The target, a DUF503 domain-containing protein from a Dehalococcoidia bacterium: MVLGILRIRLRFVAHSRKEKRAFVKSVVERLRHRFNAAVTEASDLNSLDLATIAVACLASDAAHADSQLHRIAGTVEAWHLDVEVVDIDTELIRL

The starting nanobody: QVQLQESGGGLVQAGGSLRLSCAASGNFLRRNSMGWYRQAPGKEREFVAAIGYAGGTRYADSVKGRFTISRDNAKNTVYLQMNSLKPEDTAVYYCASRSGEYWGQGTQVTVSS

Here is the predicted structure of the unmutated complex.
Amino acid sequence: MVLGILRIRLRFVAHSRKEKRAFVKSVVERLRHRFNAAVTEASDLNSLDLATIAVACLASDAAHADSQLHRIAGTVEAWHLDVEVVDIDTELIRL
Amino acid sequence: QVQLQESGGGLVQAGGSLRLSCAASGNFLRRNSMGWYRQAPGKEREFVAAIGYAGGTRYADSVKGRFTISRDNAKNTVYLQMNSLKPEDTAVYYCASRSGEYWGQGTQVTVSS
């Protein structure tokens, strides 16, 4: 059994902290509903134009975990939002 | 340390084509979104094209339909295919990570009329 951890760094075009908060909330909620995954904002909390979203999921093996993490990140990139995926980081933990 | 190296620039007549390459070190492209930028003399550097870590593309309006960005993760290389070149495309072209942390040294593109 493998725990997959994904960190997605996002850039926003936001004119206020309120607007950024709305963008981040939308991304987090969409991910939770779409993938039934544990999702939270992790870093860049005080930045106006950057945020990091952390995602965790369980899979039966490393290949399925890796595939799921990349599908999640690819889905965020494919959403037609005023947000850009800048980079990602993945970690797989055998349980 | 990440290094980005552009190649493929040169002199071309208007209406011609060039293909730029950007070689990256390591597995950099598997984790990073990449872009091409350009700077003409006396002007600010401007966005040209971007390719997401998963392949999604974006273009400046001035190059849409003429330029195509692509990537080959096995070769750790990003490409910019530039077709139907115009004199106003003359600039130094830079490859960069979309984070803004890593930049190549640039390659000159000159389009003669």

The site spanned a helix bearing target residues D66, H70 and E77, the strand from E84 to T90, and R9 and R11 on another strand. Residues are numbered sequentially along each chain, not by an antibody scheme. All structures and binding effects here were computed, so they are plausible estimates rather than measurements.

In the starting model, the nanobody's CDR1 paired its backbone with the target strand through R31 and S33, while R30 reached the helix. CDR2 residues 53 to 56 offered backbone hydrogen bonds to target E77. Nanobody R58 and R98 formed salt bridges with target E84, and nanobody E101 formed one with target R9. Each candidate was compared with the reference, the best design up to that point, and all edits were to the nanobody.

Candidate 1 carried R31→Y in CDR1, and predicted binding was far weaker. The arginine had made a backbone hydrogen bond with target I88 and a salt bridge with D89. Tyrosine can keep the backbone bond but has no charge to offer the aspartate. The variant could not be placed reliably on the target, so whether that difference mattered was unclear.

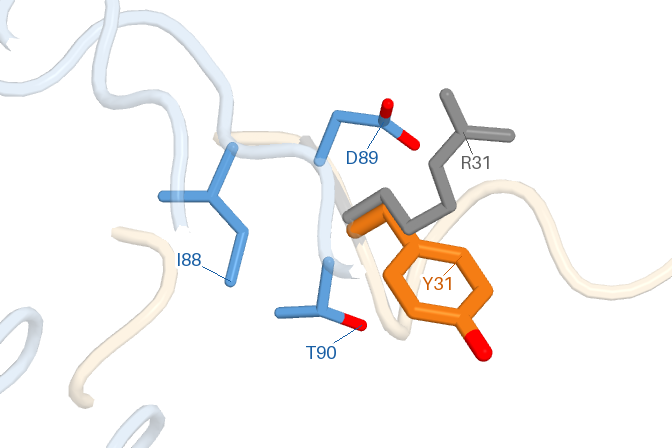
R31→Y laid onto the reference pose near target I88, D89 and T90, with the old side chain gray, the new one orange and target residues blue. Here and below, any dashes link polar atoms that lie close in one sampled model; some don't hold up in repeat predictions, and the text doesn't count them.

With R98→Y/G100→Y in CDR3, candidate 2 came out far behind in the prediction. R98 had bridged to target E84 and hydrogen-bonded through its backbone to R11, despite their like charges. G100 had made no lasting contact. The pair removed a charge and added bulky rings to a short loop, leaving the binding mode uncertain and the blame undivided.

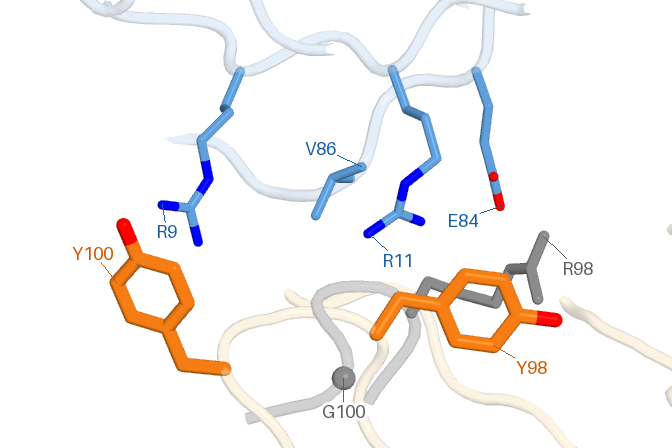
R98→Y/G100→Y overlaid on the reference pose, with target R9, R11, E84 and V86.

Candidate 3, R31→I, was greatly inferior by the score. Isoleucine is hydrophobic and branches close to the backbone, so it could offer neither arginine's reach nor its charge toward target D89. With no dependable model of the complex, the cause stayed open.

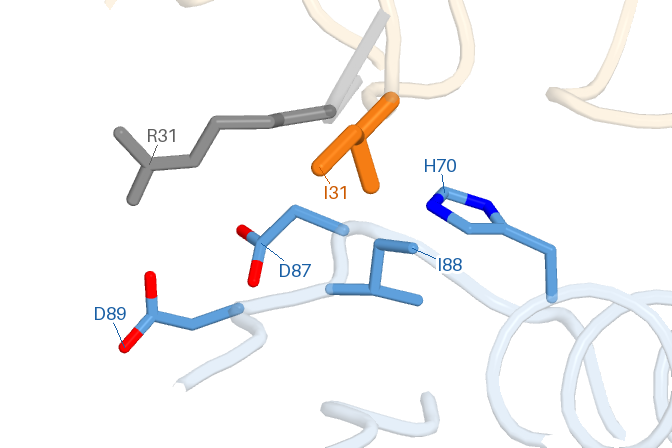
R31→I overlaid on the reference pose, with target H70, D87, I88 and D89.

Candidate 4 carried Y53→V in CDR2, and computed binding went up. The tyrosine had rested against target H70, A73 and I88. Valine gave up that packing and kept only the backbone hydrogen bond to E77, so the contacts alone did not explain the gain. Perhaps the smaller side chain fitted more easily between helix and strand. This design became the reference, and V53 was carried forward.

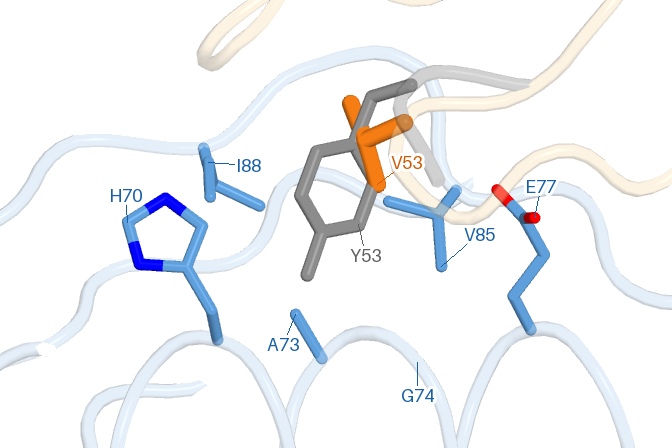
Y53→V with target H70, A73, G74, E77, V85 and I88.

For candidate 5, R30→K/N32→S in CDR1, the predicted effect was strongly negative. In the new reference, R30 only grazed target D66 and I88, and N32 only grazed V86 and D87. Both substitutions were chemically mild, yet no convincing pose emerged. Such light contacts gave little explanation, although either residue might have helped shape the loop.

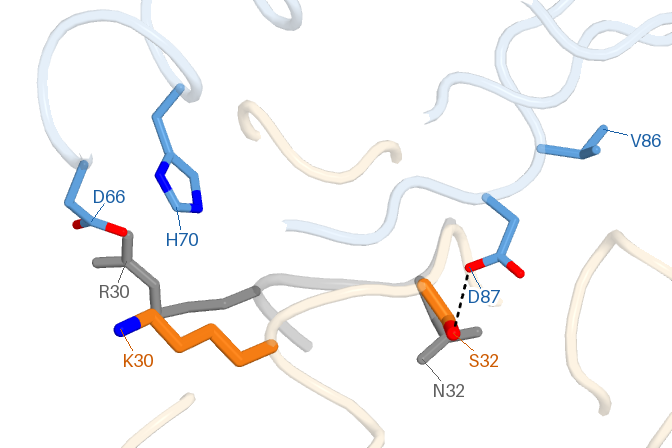
R30→K/N32→S with target D66, H70, V86 and D87.

R58→G, at the end of CDR2, made predicted binding much weaker in candidate 6. The arginine had lain against target E84 and formed a salt bridge with it. Glycine removed the whole side chain and made the backbone more flexible, and the complex became uncertain. A long, positive side chain seemed to suit this acidic spot.

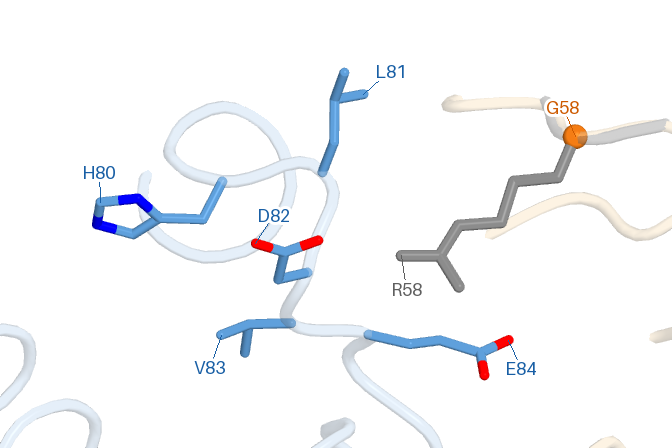
R58→G laid onto the reference pose, beside target H80 through E84.

Candidate 7 introduced G52→R and fell far behind in the prediction. The glycine had made only slight contact with target E77, just ahead of the CDR2 stretch that bonded to it. An arginine near a glutamate looks attractive on paper, but the model found no trustworthy placement. There may have been no room for a large side chain here.

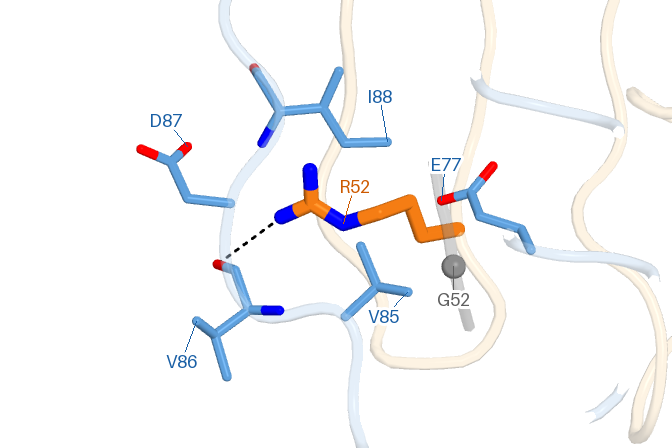
G52→R with target E77 and V85 through I88.

Computed binding for candidate 8, R31→L/N32→R, went down sharply. Leucine removed the charge that had paired with target D89, while arginine put a long side chain where N32 had only brushed V86 and D87. Moving the positive charge along CDR1 by one position did not yield a credible complex, and the two edits could not be judged separately.

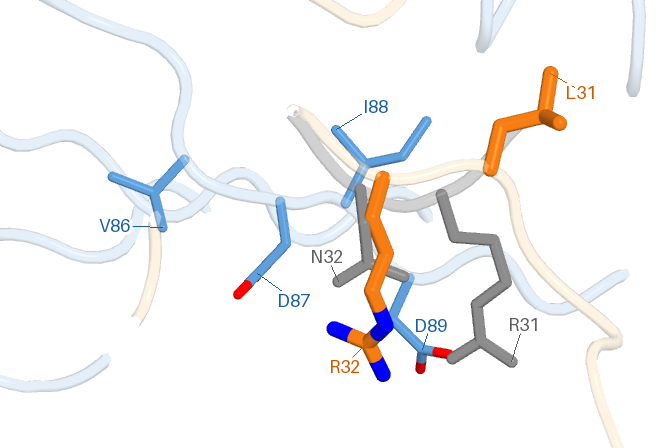
R31→L/N32→R overlaid on the reference pose, with target V86 through D89.

Candidate 9 combined G56→E/R58→S and was far inferior by the score. The backbone of G56 had bonded to target E77, and R58 had paired with E84. Together the edits added a negative charge and removed a positive one opposite an acidic surface. Repulsion was a reasonable suspect, though the pose was too uncertain to check.

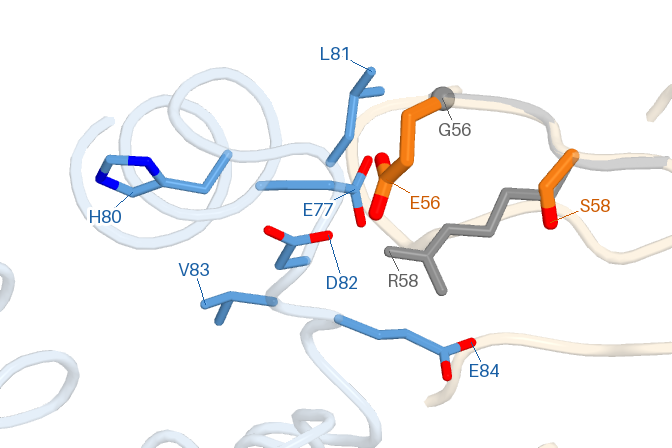
G56→E/R58→S laid onto the reference pose, with target E77 and H80 through E84.

Candidate 10 carried R98→Y alone, and the predicted effect was heavily negative. Tyrosine could not replace the salt bridge to target E84, and the nanobody no longer settled into a reliable position. Removing the like charge beside target R11 evidently did not compensate. This edit could do the damage without G100→Y, which suggested that the arginine was an anchor.

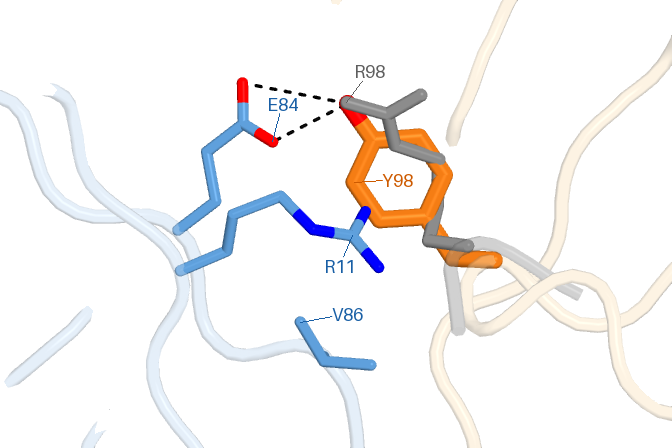
R98→Y with target R11, E84 and V86.

With R30→Q/S99→P, candidate 11 had much weaker predicted binding. R30 had been in loose contact with target D66 and I88, and S99 with R9, R11, V86 and D87. Glutamine dropped a charge, while proline constrained the CDR3 backbone right next to R98. Either could have caused the loss of a well-defined pose.

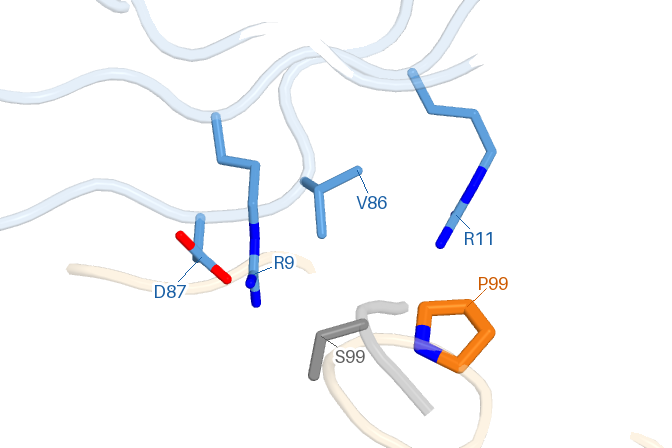
S99→P overlaid on the reference pose, with target R9, R11, V86 and D87.

Candidate 12, A50→P at the base of CDR2, came out behind in the prediction. The alanine had no consistent contact with the target, and the proline only skimmed E84. Nearby, nanobody R58 lost its salt bridge to that same glutamate. Proline lacks a backbone NH and tends to disturb strands, so it may have shifted the support for the loop.

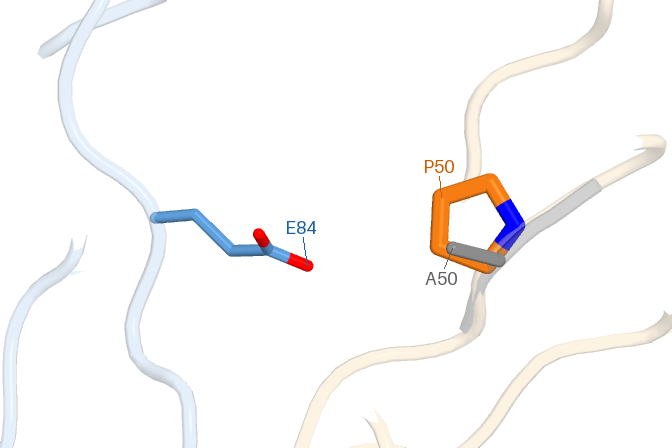
A50→P with target E84.

A54→D in candidate 13 sent computed binding down steeply. The alanine had sat against target E77 while hydrogen-bonding to it through the backbone. Aspartate would put a negative charge right beside that glutamate, a likely reason why no firm binding mode was found.

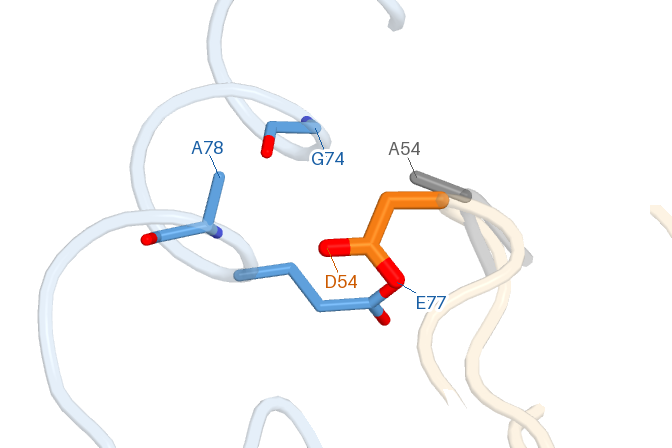
A54→D laid onto the reference pose, with target G74, E77 and A78.

Candidate 14 carried S33→N in CDR1 and was inferior by the score, by a wide margin. The serine had hydrogen-bonded to the backbone of target V85 and V86, paired its own backbone with V86, and nestled against that residue. Asparagine is also polar, but it is larger and holds its bonding groups farther out. The variant's placement was unreliable, suggesting that this close fit needed a small hydroxyl side chain.

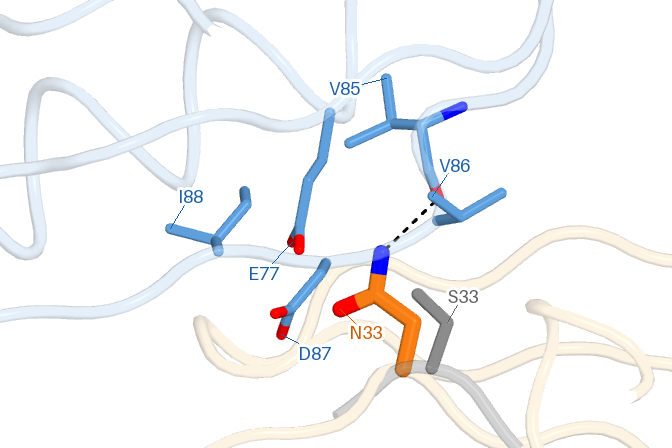
S33→N with target E77 and V85 through I88.

For candidate 15, R30→K/S33→N, predicted binding was far weaker, again without a clear pose. Lysine kept the positive charge near target D66, but asparagine displaced the serine that had gripped V85 and V86. Since S33→N alone had a similar result, this said little about lysine at position 30.

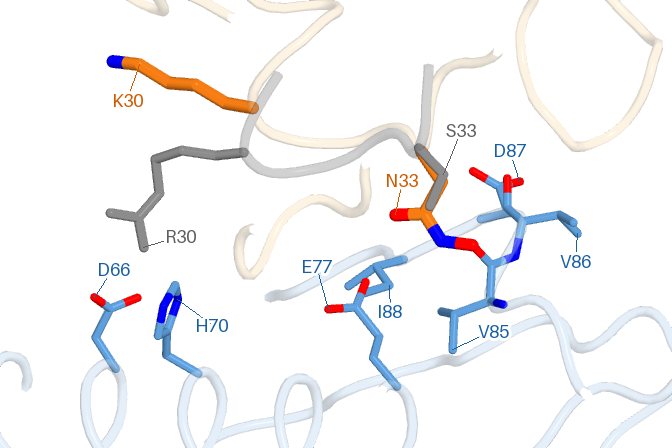
R30→K/S33→N with target D66, H70, E77 and V85 through I88.

Candidate 16 paired A54→P/E101→K, and the predicted effect was strongly negative. Proline removed the backbone NH from a residue that had bonded to target E77. Lysine reversed the charge that had formed a salt bridge with target R9, though it might have suited nearby D87 better. The model could not position the variant with confidence, and either edit could have been responsible.

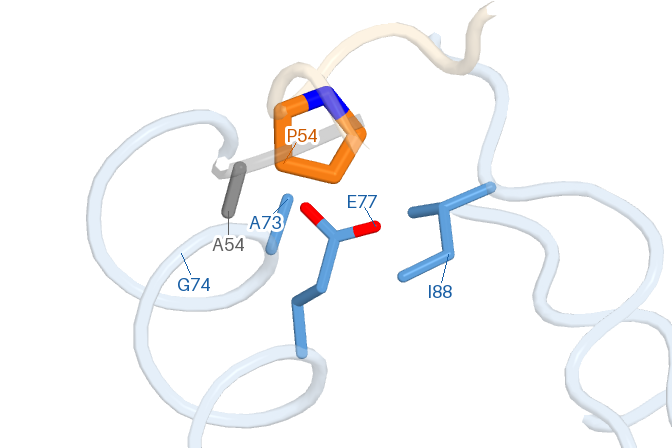
A54→P with target A73, G74, E77 and I88.

Candidate 17 paired R31→Y/G56→H, and predicted binding was stronger. Y31 gave up the salt bridge with target D89 but kept the backbone bond to I88, and its ring lay against H70, I88 and T90. H56 kept the backbone bond to target E77 and added side-chain packing on it. Both edits were carried forward in the new reference.

R31→Y had fared very poorly in candidate 1, when position 53 was still tyrosine and position 56 glycine. Y53 had covered target H70 and I88, the surface Y31 now used, so the two rings may have competed for space. H56 might instead have made the difference, as no candidate separated these possibilities.

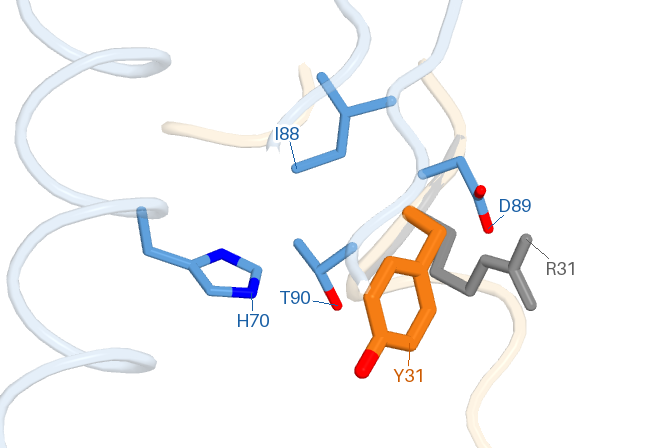
R31→Y with target H70, I88, D89 and T90.

Candidate 18 carried R58→K, and computed binding stayed about level. In this reference, R58 leaned on target E84 without a salt bridge. Lysine made no persistent contact, while nanobody E101 regained its salt bridge with target R9. Keeping a long, positive side chain may explain why this edit was tolerated where glycine had not been, though the background also differed. The reference kept R58.

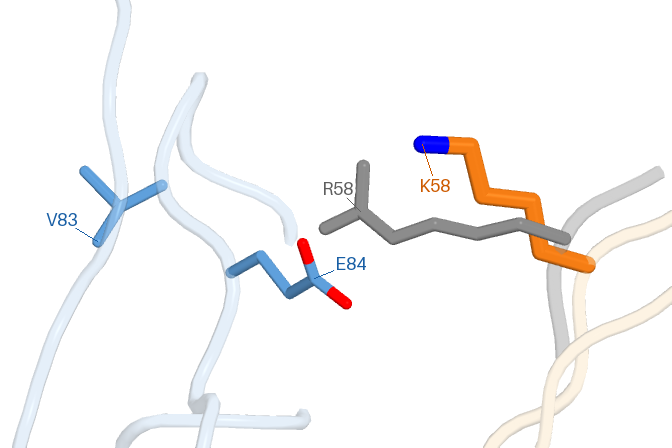
R58→K with target V83 and E84.

The best design overall was candidate 17, carrying R31→Y/Y53→V/G56→H. Its modelled interface was confident, and it came out far ahead of the starting nanobody in the prediction.

Its sequence: QVQLQESGGGLVQAGGSLRLSCAASGNFLRYNSMGWYRQAPGKEREFVAAIGVAGHTRYADSVKGRFTISRDNAKNTVYLQMNSLKPEDTAVYYCASRSGEYWGQGTQVTVSS

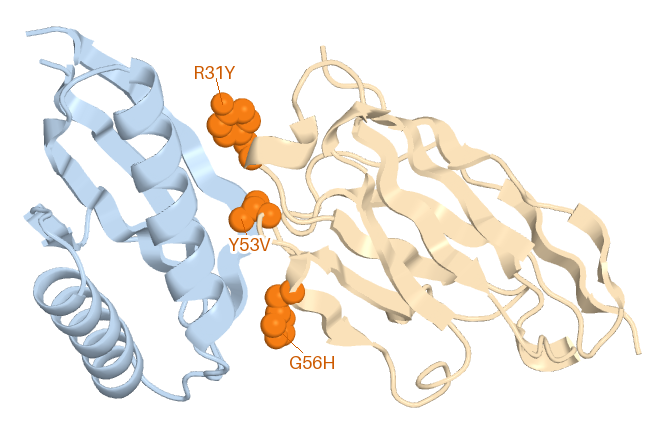
The whole final complex, with the target pale blue, the nanobody pale orange and side chains that differ from the start as orange spheres.

Against this target, the predictions favored a binder that paired its backbone with the strand at V86 and I88, with a small serine at nanobody position 33 bonding to the target's main chain. They favored tyrosine at 31 over target H70, I88 and T90, but only in the company of the compact V53 and of H56. Nanobody R30 reached target D66 and H70 in the final model, although it was never edited alone.

Around target E77, the predictions favored backbone hydrogen bonds from nanobody positions 53 to 56, with glycine at 52, alanine at 54 and room for histidine at 56. Near target E84, they favored arginine at 98 and either arginine or lysine at 58. The changes to avoid, by these predictions, were acidic side chains facing E77, extra bulk at 33 or 52, and loss of the positive residues near E84. Proline in or beside the binding loops also fared poorly wherever it appeared, though only A50→P was tried alone.